Scientist: The target is the Glu S.griseus protease inhibitor from Momordica charantia: SQCQGKRSWPQLVGSTGAAAKAVIERENPRVRAVIVRVGSPVTADFRCDRVRVWVTERGIVARPPAIG

The starting antibody Fv, numbered sequentially along each chain, is: VH: QVQLVQSGAEVKKPGASVKVSCKGSGYTYTIYVDHWVRQAPGQRLEWIGEIISSSGNTKYNQKFKGRVTLTVDISASTAYMELSSLRSEDTAVYYCARIILRDDSGKDEDIWGQGTLVTVSS VL: DVVMTQSPLSLPVTPGEPASISCRSSQSLLDDDGINYLNWYLQKPGQSPQLLIYGASKRYSGVPDRFSGSGSGTDFTLKISRVEAEDVGVYYCMQEMHPPYTFGQGTKVEIK

Predicted starting complex, target first:
Amino acid sequence: SQCQGKRSWPQLVGSTGAAAKAVIERENPRVRAVIVRVGSPVTADFRCDRVRVWVTERGIVARPPAIG
Amino acid sequence: QVQLVQSGAEVKKPGASVKVSCKGSGYTYTIYVDHWVRQAPGQRLEWIGEIISSSGNTKYNQKFKGRVTLTVDISASTAYMELSSLRSEDTAVYYCARIILRDDSGKDEDIWGQGTLVTVSS
Amino acid sequence: DVVMTQSPLSLPVTPGEPASISCRSSQSLLDDDGINYLNWYLQKPGQSPQLLIYGASKRYSGVPDRFSGSGSGTDFTLKISRVEAEDVGVYYCMQEMHPPYTFGQGTKVEIK
Repeated sequence: SQCQGKRSWPQLVGSTGAAAKAVIERENPRVRAVIVRVGSPVTADFRCDRVRVWVTERGIVARPPAIG
Repeated sequence: QVQLVQSGAEVKKPGASVKVSCKGSGYTYTIYVDHWVRQAPGQRLEWIGEIISSSGNTKYNQKFKGRVTLTVDISASTAYMELSSLRSEDTAVYYCARIILRDDSGKDEDIWGQGTLVTVSS
Repeated sequence: DVVMTQSPLSLPVTPGEPASISCRSSQSLLDDDGINYLNWYLQKPGQSPQLLIYGASKRYSGVPDRFSGSGSGTDFTLKISRVEAEDVGVYYCMQEMHPPYTFGQGTKVEIK
């Protein structure tokens, strides 16, 4: 199925995970932002209502967040 | 051998501007956050602002808003801080601090330049 | 602005003895995902600051295990289990959650 609304937030690289989560959920109210540490195991599924926010150990967004 | 090298000491008169450079070497990563921090004689460290290399987005300490401009030249691995309308209380050592974002390991690299003394005197 | 308060501001120590530095934040530094945005830095005499601890408790690469951090929310502690001569300098806590990011006053550790 087709995901709805804004799908990616490359401008959030370098923000704290908390700040990124707030922006993502405000700009697309259909998604939840999920903070994930780089290197953590995650499920291989795809979800239109989820944005994984990959953060460094210091809590800084290291990858462009996107729906998946 | 990863390092940040800042431009040399400056002596300025009140009302002038100063531009401090901060050049990185010894690494190939292009996504980083540069913080600028200063330390007046005998005082605590004071955050000036930050710039994100990939977007050019800045955040400034309101104390300096209107007088400070941060820029980055990714191809030269160099960040710049320009401070205008200098006052005697701006006399301080100015540091750049670069956080290199590692999306492979998640272990950021935190690197400080050697500092640049800016003296503002009449 | 978030106020960071360190105690003590001066800490003379005998080599081999432990040292403890307190840092208190006027606002919580703990986010909803359990990350504390609190760093500890050491500025040795004549040098730029260097990161020791991030996330309140995680040692930065290359930092000896005699350094440890603890605490959450508003109250944080840096401990040095056995102070060595190379540990002298000024220790700063710094919050990285609420712009403008702010530092504590510094704690000067020196050999007595």

Colleague: All structures and binding changes here come from a model's assessment of each variant's predicted interface, not from measurement.

Scientist: What does heavy I52S/D110E do in the first round?

Colleague: Predicted binding is slightly reduced, so the start remains the parent sequence. In CDR-H2, heavy Ser52 trades packing against target Gly14 for a hydrogen bond to the target's Val13 backbone. In CDR-H3, heavy Glu110 preserves the salt bridge to target Arg58. Neither swap can be blamed alone.

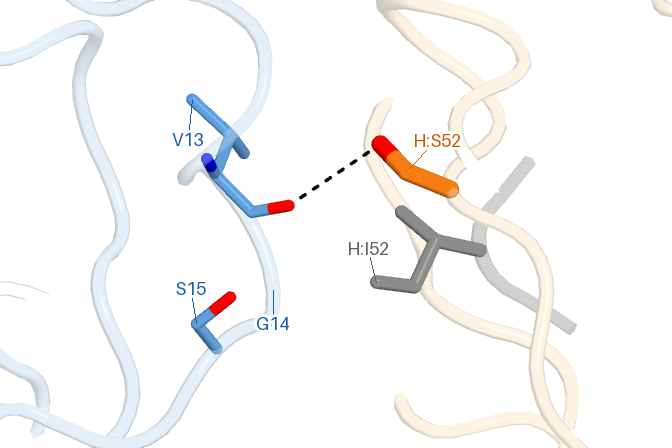
Heavy I52S near target Val13, Gly14 and Ser15, with the old side chain gray, the new orange and the target blue. Here and below, any dashes link polar atoms that lie close in one sampled model; the description keeps to bonds found in a majority of the models.

Scientist: And heavy D108G/D110E?

Colleague: The modelled interaction gets weaker. The bridge to target Arg58 survives, but glycine at heavy 108 loses the aspartate's hydrogen bond and packing with target Thr56, plausibly loosening CDR-H3.

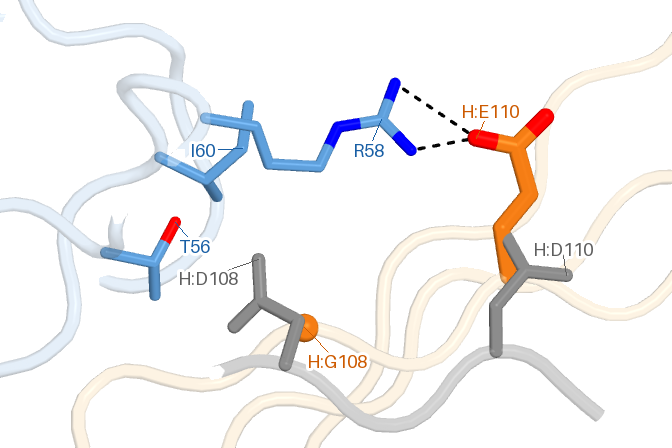
Heavy D108G/D110E with target Thr56, Arg58 and Ile60.

Scientist: What about heavy D108E with light D33A/G34D?

Colleague: Predicted binding is improved, and this becomes the parent sequence. The longer heavy Glu108 still holds target Thr56 and also reaches target Arg58. In CDR-L1, light Ala33 stays against target Ile35 without placing a charge beside that hydrophobic residue, while light Asp34 adds a backbone hydrogen bond to target Arg37. Any of the three may contribute.

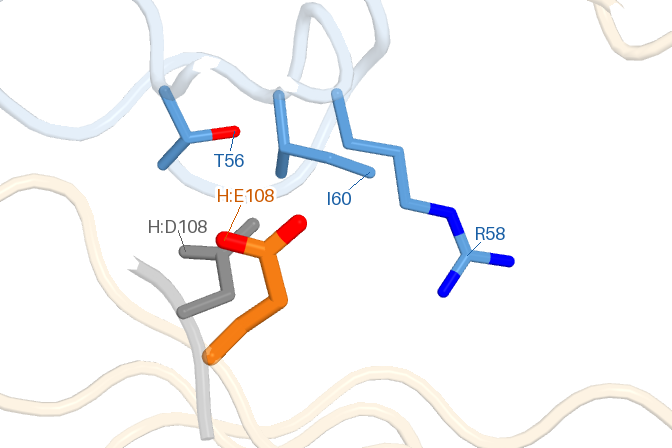
Heavy D108E with target Thr56, Arg58 and Ile60.

Scientist: Heavy S54P with light H98Y?

Colleague: The pair is expected to help and is carried forward. Heavy Ser54 only grazes target Val13, and neither new residue has a steady target contact. The effect may be indirect: light Glu96, for example, gains a backbone hydrogen bond to target Thr16.

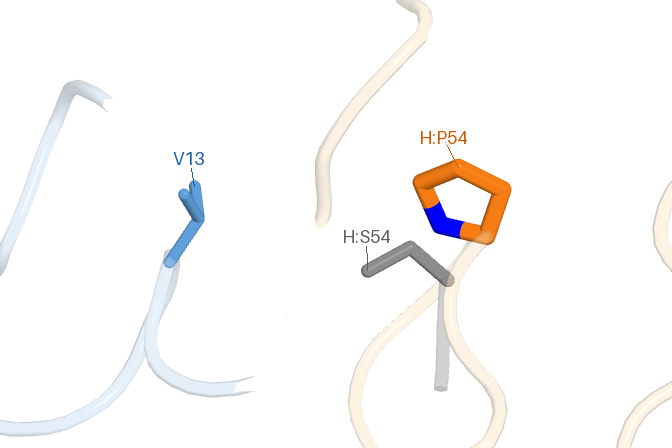
Heavy S54P with target Val13.

Scientist: How does heavy L101I/S105T fare?

Colleague: It is expected to hurt. Heavy 101 lies against target Ile60 as either isomer, and heavy 105 makes no lasting contact either way, so their contacts don't explain it.

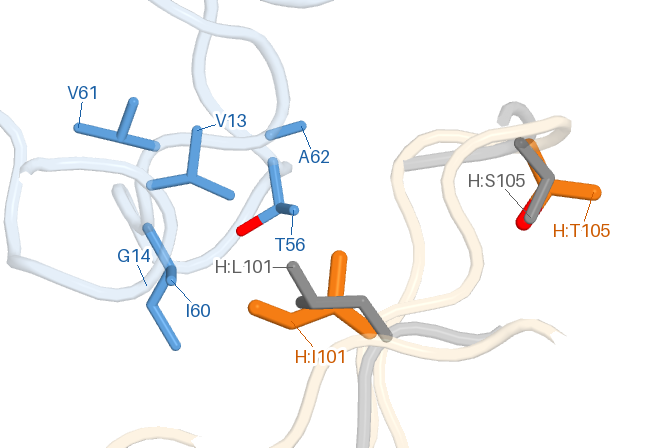
Heavy L101I/S105T with target Val13, Thr56 and Ile60.

Scientist: Heavy I52V with light A33D?

Colleague: Predicted binding is reduced. The shorter valine loses most of the packing against target Val13 and Gly14. Light Asp33 gains a salt bridge to target Lys21 but gives up the backbone hydrogen bond that alanine now makes to target Arg37.

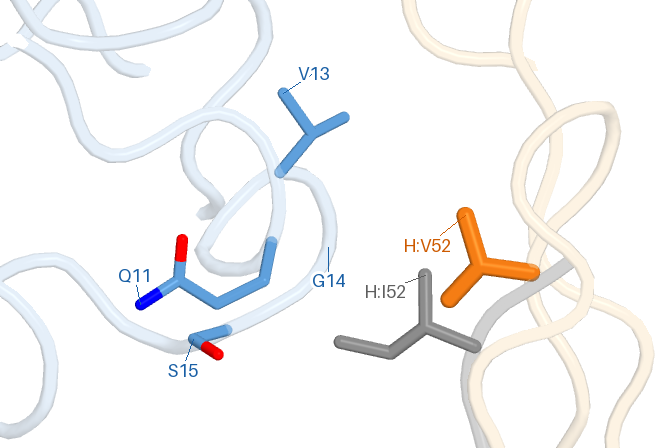
Heavy I52V with target Val13 and Gly14.

Scientist: What happens with light A33D/Y54H/Y101Q?

Colleague: The modelled interaction gets much weaker. Light Asp33 loses the bond to target Arg37 and scarcely reaches target Ile35. In the framework, light His54 still rests against target Glu57 and Arg58 but lacks tyrosine's hydrogen bond to the glutamate. Light Gln101 loses faint CDR-L3 contacts with target Thr16 and Ala19. These losses may add up.

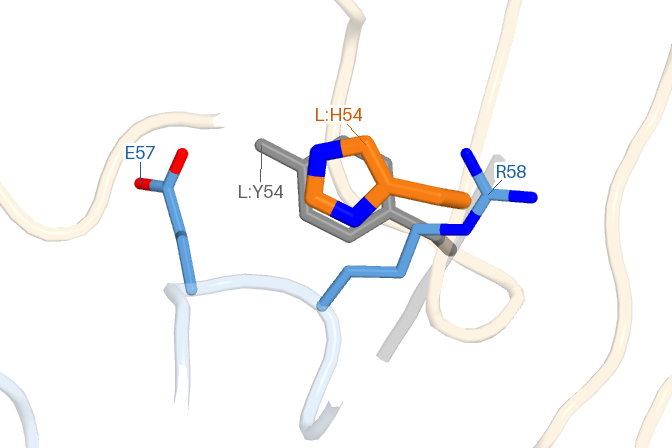
Light Y54H with target Glu57 and Arg58.

Scientist: Heavy S55R with light A33Q?

Colleague: This round reduces predicted binding. Heavy 55 shifts its contact from target Gln11 to Pro10. Light Gln33 stays against target Ile35, but the backbone bond to target Arg37 disappears again.

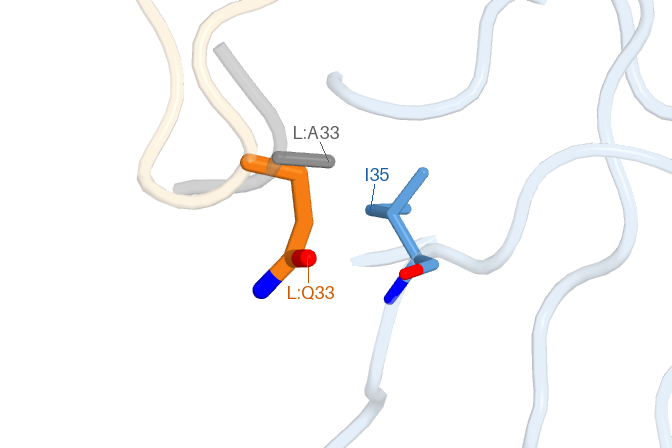
Light A33Q with target Ile35.

Scientist: And heavy I52A with light A33Y?

Colleague: Those swaps are expected to hurt. Heavy Ala52 leaves target Gly14 and only brushes Val13. Light Tyr33 spans target Lys21 and Ile35, yet also loses the bond to target Arg37. Alanine's small size may let CDR-L1 settle closer.

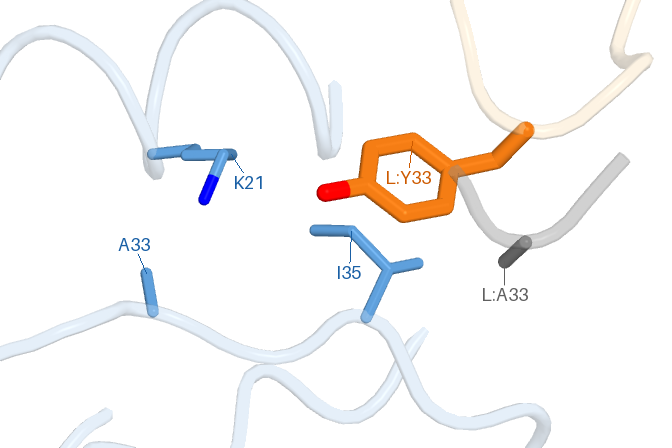
Light A33Y with target Lys21, Ala33 and Ile35.

Scientist: Heavy E108L with light I35W/E96Q?

Colleague: Predicted binding is greatly reduced, and the model cannot place the antibody reliably. In the parent sequence, heavy Glu108 hydrogen-bonds to target Thr56, light Ile35 fits against target Arg37 and Gly59, and light Glu96 pairs with target Arg58. Removing two acids while adding bulk may disrupt that arrangement.

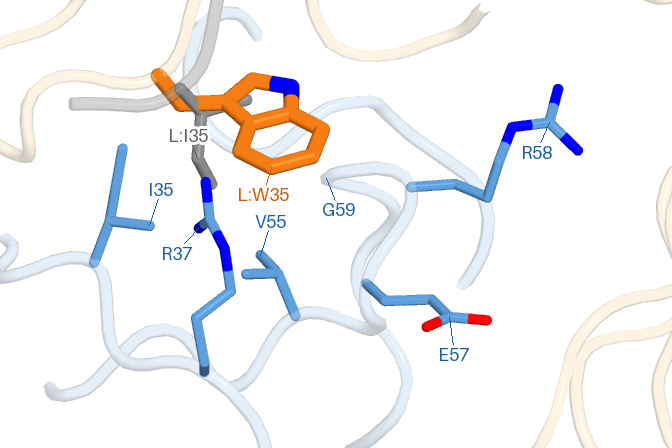
Light I35W with target Ile35, Arg37 and Gly59.

Scientist: What about heavy D110Y with light A33W/Y54K?

Colleague: The modelled interaction gets far weaker, with a pose too uncertain to read contacts from. The swaps remove an acidic partner of target Arg58, replace a tyrosine beside it with a positive charge, and enlarge light 33. Repulsion and crowding are both plausible.

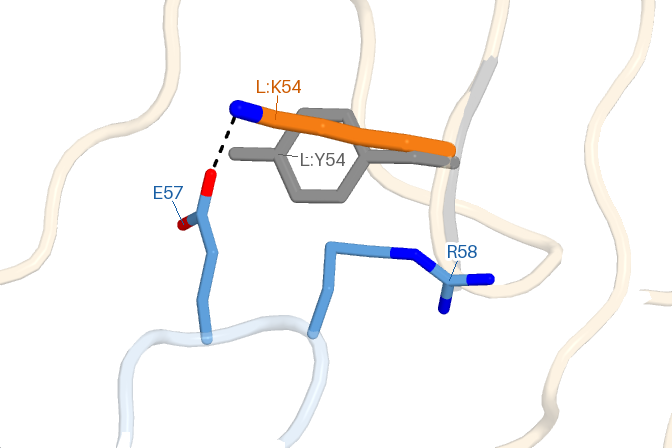
Light Y54K with target Glu57 and Arg58, the old binder overlaid on the new pose.

Scientist: Light I35A/M97L?

Colleague: Predicted binding is sharply reduced. Light Ala35 loses target Gly59 and hardly reaches Arg37, while light Leu97 in CDR-L3 retains little of methionine's packing against target Ala18. Hydrophobic reach and shape seem to matter at one or both positions.

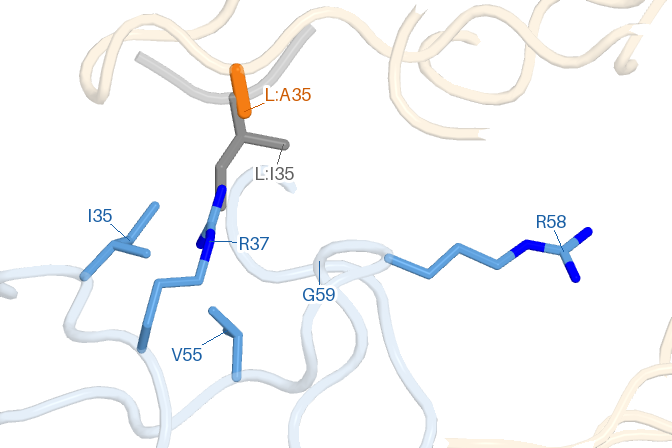
Light I35A with target Arg37 and Gly59.

Scientist: How about heavy I52S/K59T?

Colleague: The modelled interaction gets stronger, giving a new parent sequence. Heavy Ser52 exchanges packing against target Val13 and Gly14 for glancing contacts with Gln11 and Val13, and heavy Thr59 drops lysine's hydrogen bond to target Ser15. The contacts don't explain the gain. Heavy I52S also appears in the first round's slight loss, so its context probably matters.

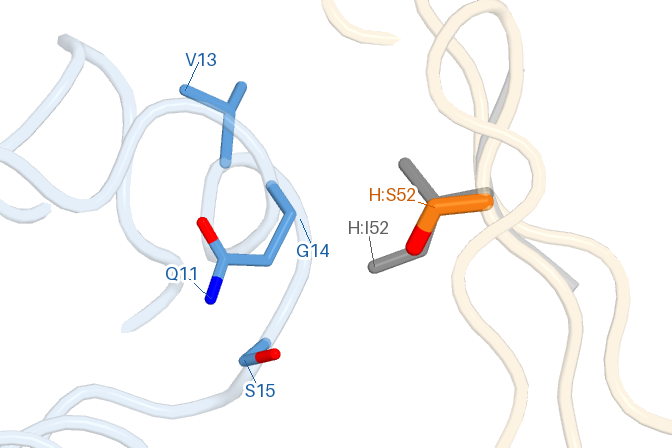
Heavy I52S with target Gln11, Val13, Gly14 and Ser15.

Scientist: Heavy D104E with light Y54E/E96Y?

Colleague: That combination is expected to hurt. Light Tyr96 contacts target Arg58 and Ile60 but forfeits glutamate's salt bridge to the arginine and backbone bond to target Thr16. A new bridge from light Glu54 to target Arg58 apparently doesn't compensate. Heavy Glu104 gains only marginal contact with target Val38 and Arg63.

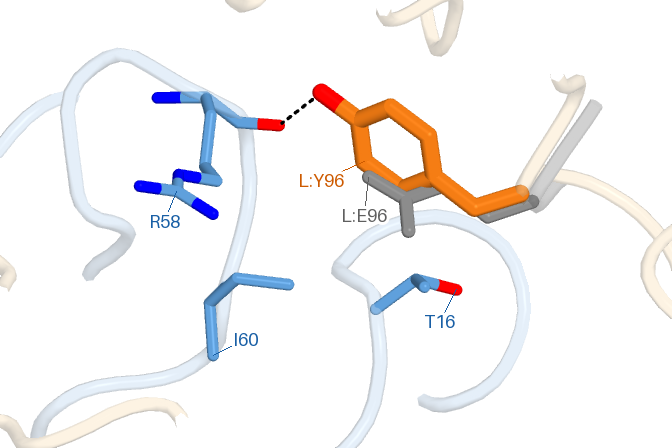
Light E96Y with target Thr16, Arg58 and Ile60.

Scientist: And heavy L101W with light Y37S?

Colleague: Predicted binding is greatly reduced. Heavy Trp101 spreads beyond target Ile60 onto Val13, Gly14, Thr56 and Ala62. Light Ser37, however, loses tyrosine's packing against target Thr16, Ala18 and Gly59, and its hydrogen bond to the Ala18 backbone. Losing that ring may outweigh the added contacts, or tryptophan may itself distort the fit.

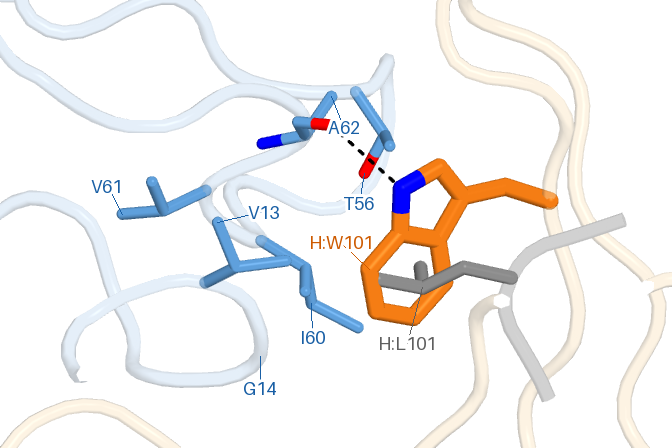
Heavy L101W with target Val13, Gly14, Thr56, Ile60 and Ala62.

Scientist: Heavy D110E with light Y54G?

Colleague: Predicted binding is improved, and both swaps join the parent sequence. Heavy Glu110 keeps the bridge to target Arg58, while light Gly54 gives up most contact with target Glu57 and Arg58. Elsewhere, heavy Leu101, Asp104 and Glu108 gain packing against target Val13, Arg63 and Ile60, respectively. Removing the ring may let CDR-H3 resettle, though neither swap is tested alone.

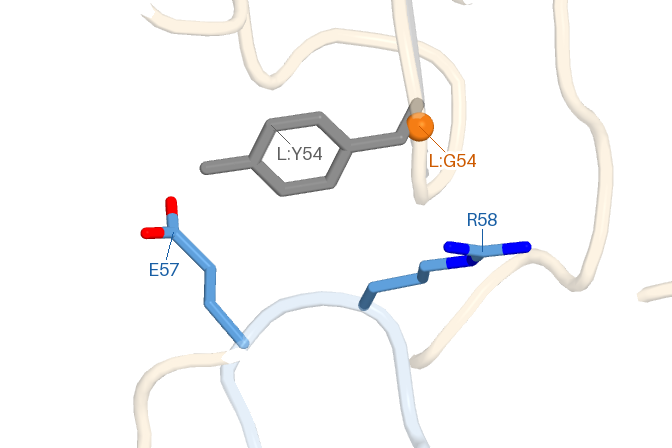
Light Y54G with target Glu57 and Arg58.

Scientist: What does heavy G106F with light D31Q do?

Colleague: The modelled interaction gets weaker. Both positions go from faint contact to real packing, heavy Phe106 against target Val38 and Ala62, and light Gln31 against target Ala18 and Ile35. But heavy Leu101 and Asp104 lose their newly gained contacts, suggesting that the added bulk displaces CDR-H3.

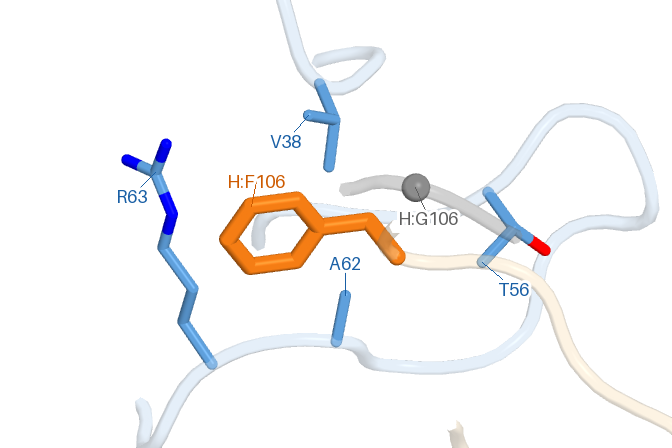
Heavy G106F with target Val38, Thr56, Ala62 and Arg63.

Scientist: Which design is best overall?

Colleague: The one carrying heavy I52S/S54P/K59T/D108E/D110E and light D33A/G34D/Y54G/H98Y. Its interface is confidently modelled, and its predicted binding is much improved over the start: VH: QVQLVQSGAEVKKPGASVKVSCKGSGYTYTIYVDHWVRQAPGQRLEWIGEISSPSGNTTYNQKFKGRVTLTVDISASTAYMELSSLRSEDTAVYYCARIILRDDSGKEEEIWGQGTLVTVSS VL: DVVMTQSPLSLPVTPGEPASISCRSSQSLLDDADINYLNWYLQKPGQSPQLLIGGASKRYSGVPDRFSGSGSGTDFTLKISRVEAEDVGVYYCMQEMYPPYTFGQGTKVEIK

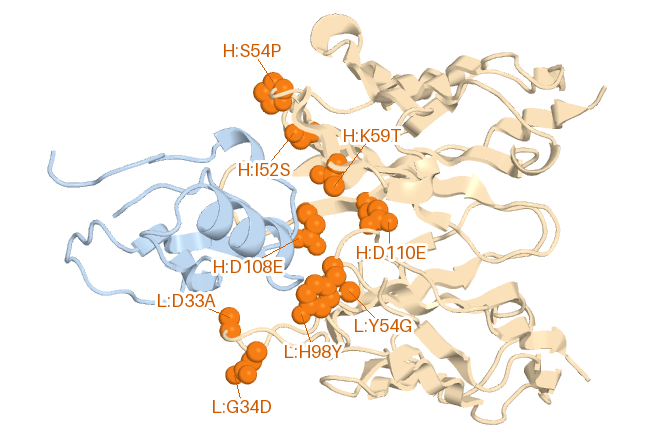
The whole final complex, with the target pale blue, the binder pale orange and side chains that differ from the start as orange spheres.

Scientist: So what does this target want from a binder?

Colleague: The predictions favor acids around target Arg58: glutamates at heavy 110 and light 96 for salt bridges, and another at heavy 108 to hydrogen-bond to target Thr56. They also favor fitted packing, with light Tyr37 across target Thr16 to Ala18, light Ile35 against target Arg37 and Gly59, light Met97 against target Ala18, and heavy Ile99 and Leu101 against target Ile60 and Val13. A small alanine suits light 33, next to light Asp34's backbone bond with target Arg37.

Since every round combines swaps, the cautions are inferences: avoid removing those acids, shrinking light Ile35 or Tyr37, or adding bulk at light 33, heavy 101 or heavy 106. Extra contacts alone don't ensure better predicted binding.